# Fitting a helical minibinder to general stress protein 16U

This site on general stress protein 16U from Rothia posed a problem of mixed chemistry. Acidic side chains on its strands lay near loops bearing aromatic rings, leucines and exposed glycine backbone, with arginines also in reach. A binder had to cover the nonpolar patches while leaving the polar groups with partners or access to water.

Target sequence: MAINLSKGQKLDLSKDSSLTQVRLGLGWDPIKTKGLFGRIKEKAVDLDASVIGYDAAGNLLEVVFYGSLRSVNGSIIHHGDNLTGAGEGDDEVIDINLPGVDARVAFLALVITSYSGDQFSNIDNAFVRVENVATRQEMARFSMTEKGSHTGLMVALLARVGRGWELRAIGDPLPGAARTPRDVIDPVKRYLV

Starting minibinder, 63 residues: DEELRKIFHYYEKSVTFIYKEYYEWGEITKEQAEENLKSAFDIFIKSLRIYAEKKGLPFNYKQ

Predicted starting complex, target first:
């Protein structure tokens, strides 16, 4: 049974005993704009989903994105453009083998940044969904309608709690010119609690 | 084909960024760059295989 998360809500992933590998599906729609003589245009955007791993003290451990598509131990894999036919409207998919995540990692931050520099004012209907890979069941969905001049978005956080993981829906703009996940390493640290 | 174009664009973006990190910015080692390029290629090939499967094209390719 899927849960629609709101900003600030949390989901305890340890309650699903079958859960080992999660799939993070991220999607967005380009904003249709009026062109010359009123024609409707879709502006091309180049957004990227990334996972940033931090230790319990907030030190950077690794970044998984288009420039480094696998974590060192292979527990986090970015699949680029999602073509599986899963049909969830996902533009990008990241798989995480939660038990296999390096023991030093206390936080996995899920962010979206604009490679082309397009602002989130040009984006509609951004979302993240969380799927249990073994059962193919969507566990949670967090939809974001926030628009603005920012080029980075703090989507969600996976935090290690006890022996398990907790998903925290955030959905906040990230400050500055956030064109790659390396640009947001520091501003993300405020969420690592 | 738009879907195919996106697969190639993503791969180009990955390779371009990795080359900049190594050659232009000097922020990764040669070994790290090689590993990141391998991962980019592996994902690119997986994406092409999935695309071929969706289009009913053969993908039981033997190396």
């Amino acid at each position: 049974m899927a849960i629609n998360l709101s900003k600030g809500q949390k989901l305890d992933l340890s309650k699903d005993s079958s859960l080992t590998q999660v799939r993070l599906g991220l999607g967005w729609d380009p904003i249709k704009t009026k062109g010359l003589f009123g024609r409707i245009k879709e502006k091309a955007v180049d957004l990227d989903a990334s996972v940033i791993g931090y230790d319990a003290a907030g030190n950077l451990l690794e970044v998984v994105f288009y420039g480094s598509l696998r974590s060192v131990n292979g527990s986090i894999i970015h699949h680029g453009d999602n073509l599986t036919g899963a049909g969830e409207g996902d533009d990008e998919v990241i798989d995480i083998n939660l038990p296999g995540v390096d023991a030093r990692v206390a936080f996995l931050a899920l962010v979206i940044t604009s490679y082309s520099g397009d602002q989130f004012s040009n984006i509609d209907n951004a979302f993240v969904r969380v799927e249990n890979v073994a059962t193919r069941q969507e566990m949670a969905r967090f939809s974001m309608t926030e628009k603005g001049s920012h080029t980075g978005l703090m989507v969600a956080l996976l935090a290690r709690v006890g022996r398990g993981w907790e998903l925290r829906a955030i959905g906040d703009p990230l400050p500055g010119a956030a064109r790659t996940p390396r640009d947001v390493i520091d501003p993300v640290k405020r969420y690592l609690v | 084909d738009e879907e195919l174009r996106k697969i190639f664009h993503y791969y180009e973006k990955s390779v371009t960024f990795i080359y900049k990190e190594y050659y232009e910015w000097g922020e990764i080692t040669k070994e790290q760059a090689e590993e990141n390029l391998k991962s980019a290629f592996d994902i690119f090939i997986k994406s092409l295989r999935i695309y071929a499967e969706k289009k009913g094209l053969p993908f039981n390719y033997k190396q």

All structures and binding changes described here were predicted by computation, not observed in experiments. Each candidate was made from the template, meaning the best design up to that point, and judged against it.

## The target's loops and aromatic patch

The first candidate combined S14Y and S47F, and its predicted grip on the target loosened. Binder S14 had hydrogen-bonded to the backbone of target Y66, while S47 only grazed the target. No reliable pose emerged, so crowding by either new ring was only a possible explanation.

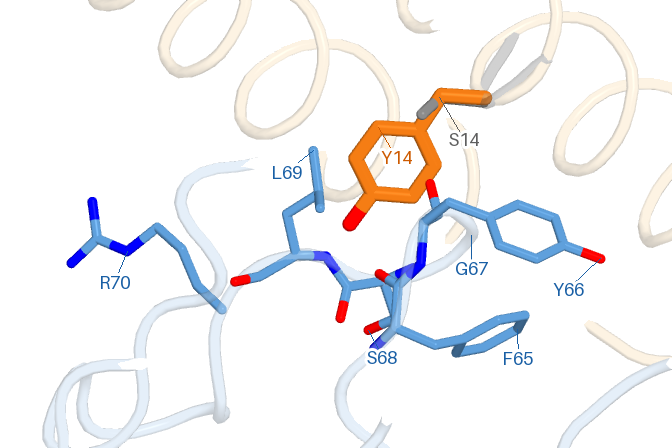
S14Y is overlaid on the template's pose near target Y66 and G67, with the old side chain gray, the new one orange and target residues blue. Here and below, any dashes link polar atoms that lie close in one sampled model; only those that persist from model to model count as bonds in the text.

On helix 2, S39Q and I43H in the binder strengthened predicted binding. Q39 kept the serine's contact with target R70 and added packing and a backbone hydrogen bond at target L69. H43 exchanged the isoleucine's contacts with target L69 and H79 for packing on G80 and a hydrogen bond to D81. These polar gains plausibly outweighed the loss of binder Y10's bond to target H78. Both substitutions entered the template.

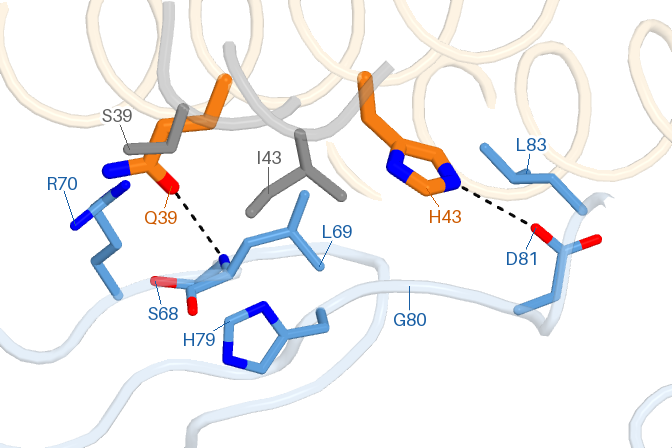
S39Q and I43H are shown with target L69, R70, G80 and D81.

The predicted effect of F17Y on binding, judged against the template, was an improvement. Both rings lay against target F65, Y66 and T180, and the tyrosine gave up a contact with R182. The contacts did not explain the gain, but Y17 was carried forward.

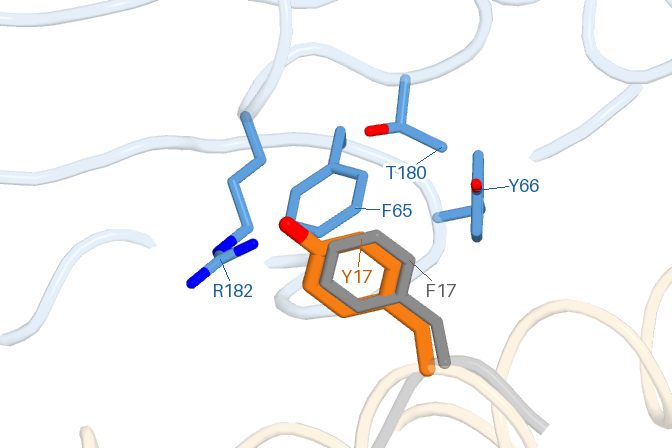
F17Y is shown with target F65, Y66, T180 and R182.

The modelled grip of the A40R candidate loosened sharply. The alanine had just brushed target L69, and the variant could not be placed with confidence. A long, charged side chain may have lacked room there.

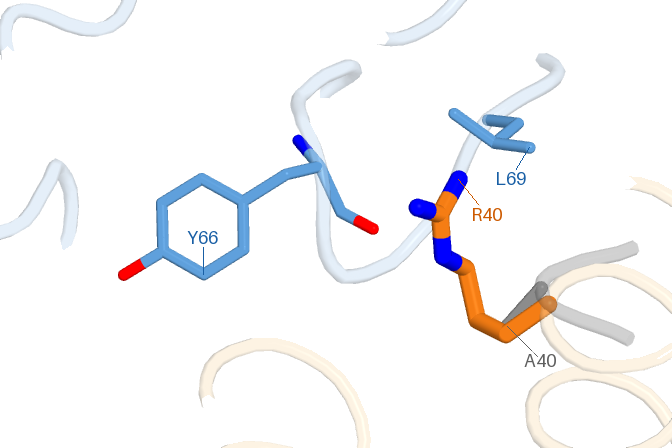
A40R is shown near target Y66 and L69.

Together, Q39E and H43Y greatly weakened predicted binding. E39 kept the backbone bond to target L69 and formed a salt bridge with R70, while Y43 hydrogen-bonded to target D81 through both its side chain and backbone. Packing was lost between binder position 39 and target L69, and between binder Y10 and target D81, but this hardly explained so large a drop. Attractive contacts alone were a poor guide.

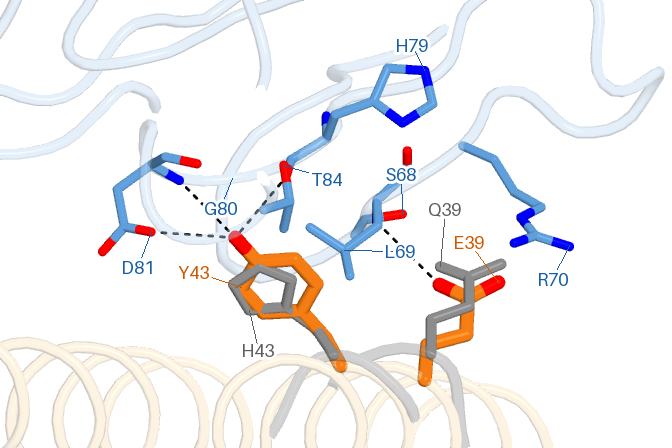
Q39E and H43Y are shown with target L69, R70, H79 and D81.

The computed effect of Q39K was a large reduction in binding. The glutamine had fitted against target L69 and R70, whereas the lysine variant had no dependable pose. Repulsion from R70 was a reasonable inference.

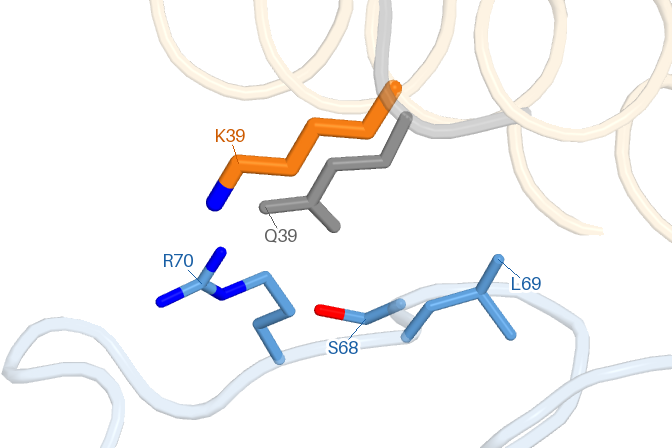
Q39K is shown beside target S68, L69 and R70.

## Helix 1 and the target's charged residues

With S14M, W25N and E27S, the predicted grip slackened greatly. M14 touched target Y66 without the serine's backbone bond. Target R182 lost its packing with binder W25 and its salt bridge with E27, although binder E21 formed a replacement bridge. Binder H43 also lost its bond to target D81, and no single substitution could be blamed.

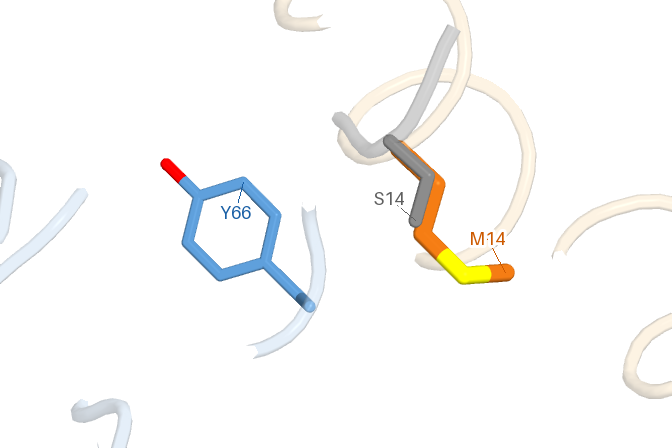
S14M is shown against target Y66.

On helix 1, Y10F and S14V weakened modelled binding severely. Y10 had rested on target Y66, G80 and D81, and S14 had bonded to the target backbone. Each substitution removed a hydroxyl, but without a trustworthy pose the structural consequences remained unclear.

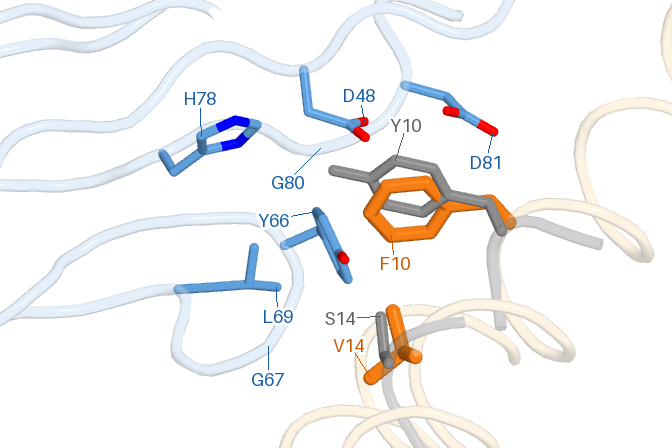
Y10F and S14V are shown with target Y66, H78, G80 and D81.

The expected effect of H9Y with K13F was a steep fall in binding. H9 had hydrogen-bonded to target D46, K13 had formed salt bridges with target D46 and D48, and both had touched target Y115. The new pose was uncertain, but phenylalanine could offer those aspartates no positive charge.

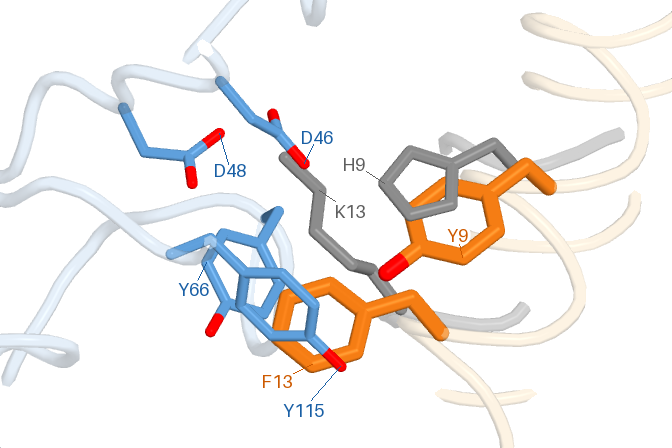
H9Y and K13F are overlaid on the template's pose near target D46, D48 and Y115.

The computed grip of the E21Y candidate loosened markedly. The glutamate had made only glancing contact with target G67, and the variant found no convincing placement, so the contacts left this result unexplained.

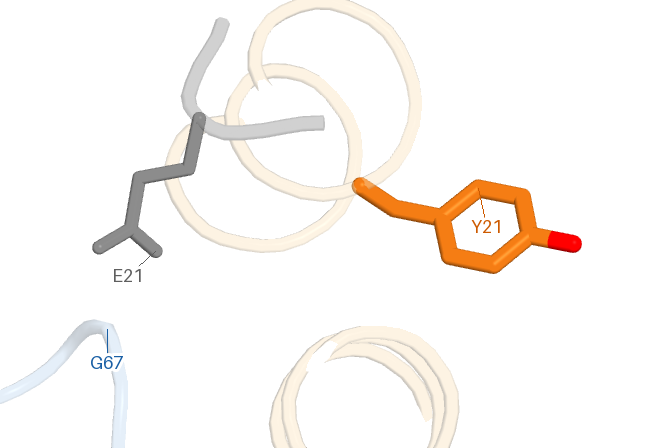
E21Y is overlaid on the template's pose near target G67.

Spanning both helices, H9R and H43E strongly weakened predicted binding. R9 made no lasting contact where histidine had engaged target D46 and Y115. E43 lay against target L69 and G80 but lacked the bond to D81, whose negative charge may have repelled it.

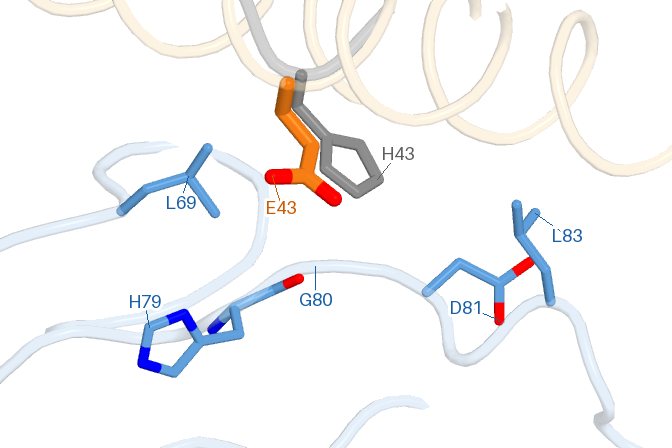
H43E is shown with target L69, G80 and D81.

## The binder's aromatic residues and their neighbours

The effect of Y10L on modelled binding was a large reduction. Leucine still reached target G80 but no longer Y66 or D81. Binder H43 shifted toward target L69 and H79, losing its D81 bond, and binder I50 left target T84. This single substitution suggested that the ring also helped to seat helix 2.

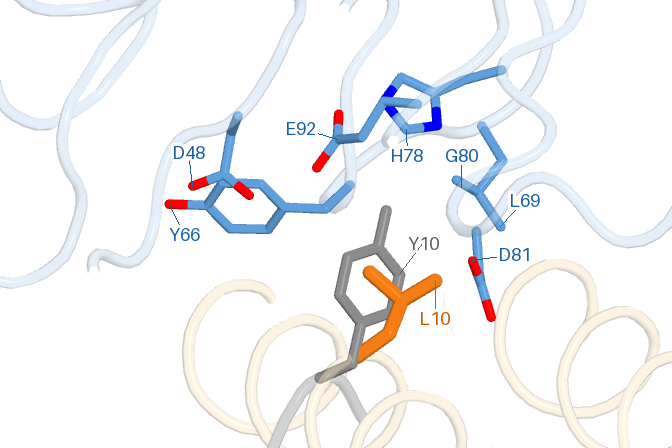
Y10L is shown with target Y66, G80 and D81.

With K13W, E27A and A40W, the predicted grip became far looser. The substitutions removed the charges that had paired with target D46, D48 and R182, and added bulk where alanine had skimmed target L69. Any of these might have mattered, and no reliable pose was available to distinguish them.

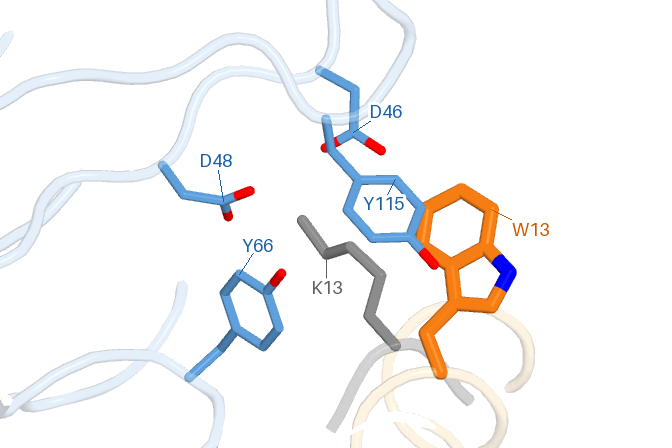
K13W is overlaid on the template's pose near target D46, D48, Y66 and Y115.

In combination, Y10F, W25L and Q39E greatly weakened computed binding. F10 packed against target Y66, L69, H78 and G80 but left D81. L25 lost steady contact with target R182, and E39 touched target R70 without bonding to L69. Hydrogen bonds from binder N36 to target G67 and from binder H43 to target D81 also disappeared, suggesting a widely disturbed fit.

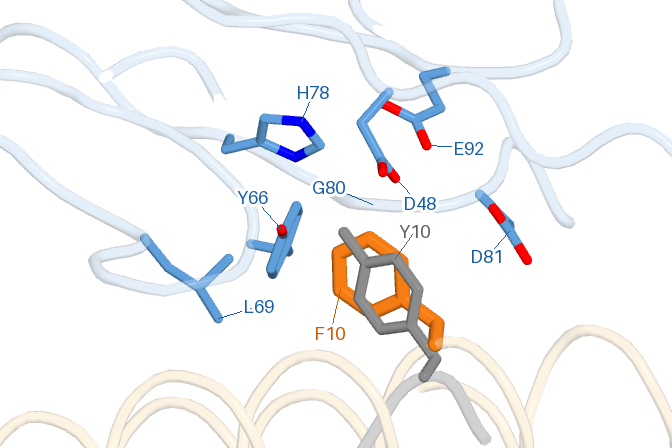
Y10F is shown with target Y66, L69, H78 and G80.

## Around target G67 to R70, and R182

The predicted effect of I18S with N36Y was a large loss of binding. I18 had covered target G67, while N36 had hydrogen-bonded to that glycine's backbone and to target S68. The variant's pose was unresolved, leaving lost packing and added bulk as possible causes.

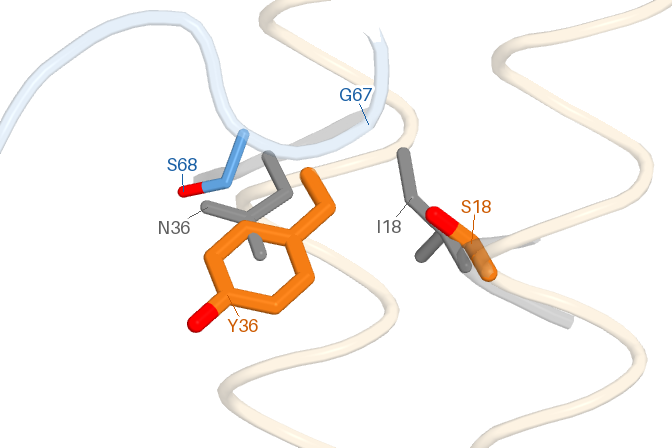
I18S and N36Y are shown with target G67 and S68.

The modelled grip of the candidate carrying W25Y, N36K and Q39L tightened. Y25 preserved aromatic packing on target R182, K36 retained the hydrogen bond to target S68, and L39 lay against target L69 and R70. The backbone bonds to target G67 and L69 were gone, so better nonpolar fit may have compensated. All three substitutions entered the template, their separate contributions unknown.

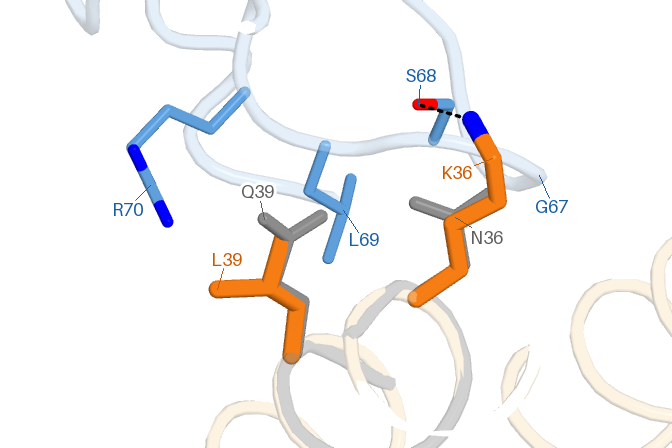
N36K and Q39L are shown with target G67, S68, L69 and R70.

On this template, Y10F, S14V and L39K weakened predicted binding. F10 kept the tyrosine's packing and added target L69, but V14 met target Y66 without a hydrogen bond, and K39 made no stable contact. Binder I18 and K36 disengaged from target G67 and S68, although binder S47 gained a bond to target D81. As with Q39K, lysine may have been a poor neighbour for target R70.

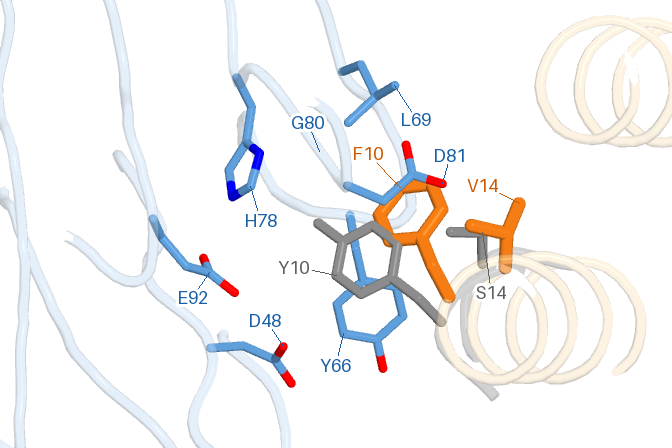
Y10F and S14V are shown with target Y66, L69, G80 and D81.

The computed effect of Y17F with E27P was a sharp reduction in binding. F17 touched the same target residues as the tyrosine, whereas P27 lost the salt bridge to target R182. Given the earlier preference for Y17, both substitutions could have contributed, and proline may also have constrained the binder's loop.

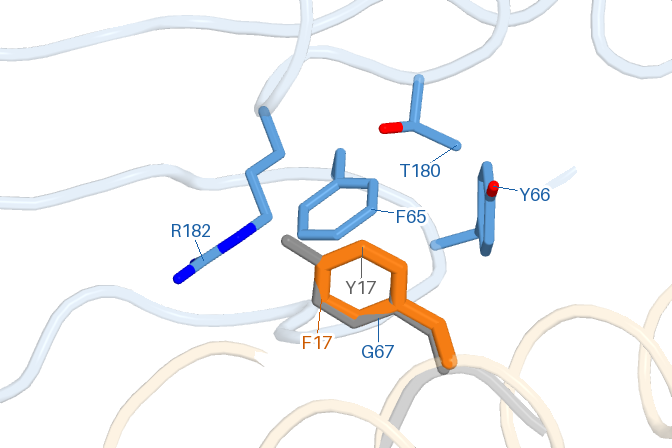
Y17F is shown with target F65, Y66 and T180.

## The whole interface

The best design differed from the start by F17Y, W25Y, N36K, S39L and I43H. It was predicted to bind far better, with a confidently modelled interface.

Final sequence: DEELRKIFHYYEKSVTYIYKEYYEYGEITKEQAEEKLKLAFDHFIKSLRIYAEKKGLPFNYKQ

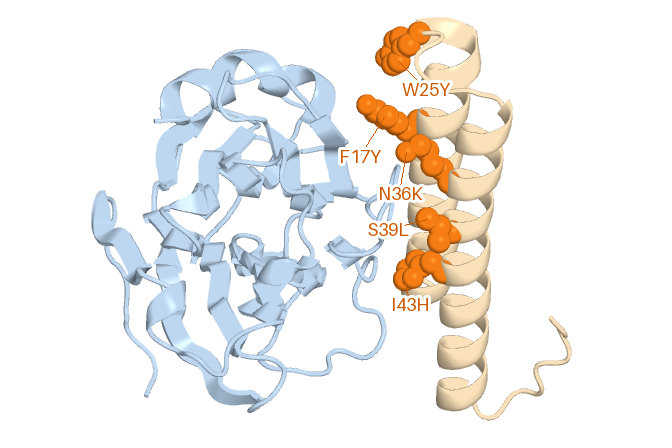
The final complex is shown with the target pale blue, the binder pale orange and the side chains that differ from the start as orange spheres.

On helix 1, the predictions favored H9 and a positive K13 facing the target's acidic D46 and D48 patch, a small hydrogen-bonding S14 at the backbone of target Y66, and a nonpolar I18 over target G67. Tyrosine suited binder positions 10 and 17, preferences supported by single substitutions. An aromatic residue at binder 25 and an acid at 27 accompanied target R182. On helix 2, the favored combination put K36 at target S68, L39 against target L69 and R70, and a hydrogen-bonding H43 at target D81.

The predictions disfavored leucine at binder position 10, tyrosine at 21, lysine at 39 and arginine at 40. Less certainly, because the substitutions came in groups, they also argued against enlarging S14, placing acids at 39 or 43, and removing the charges at 13 and 27.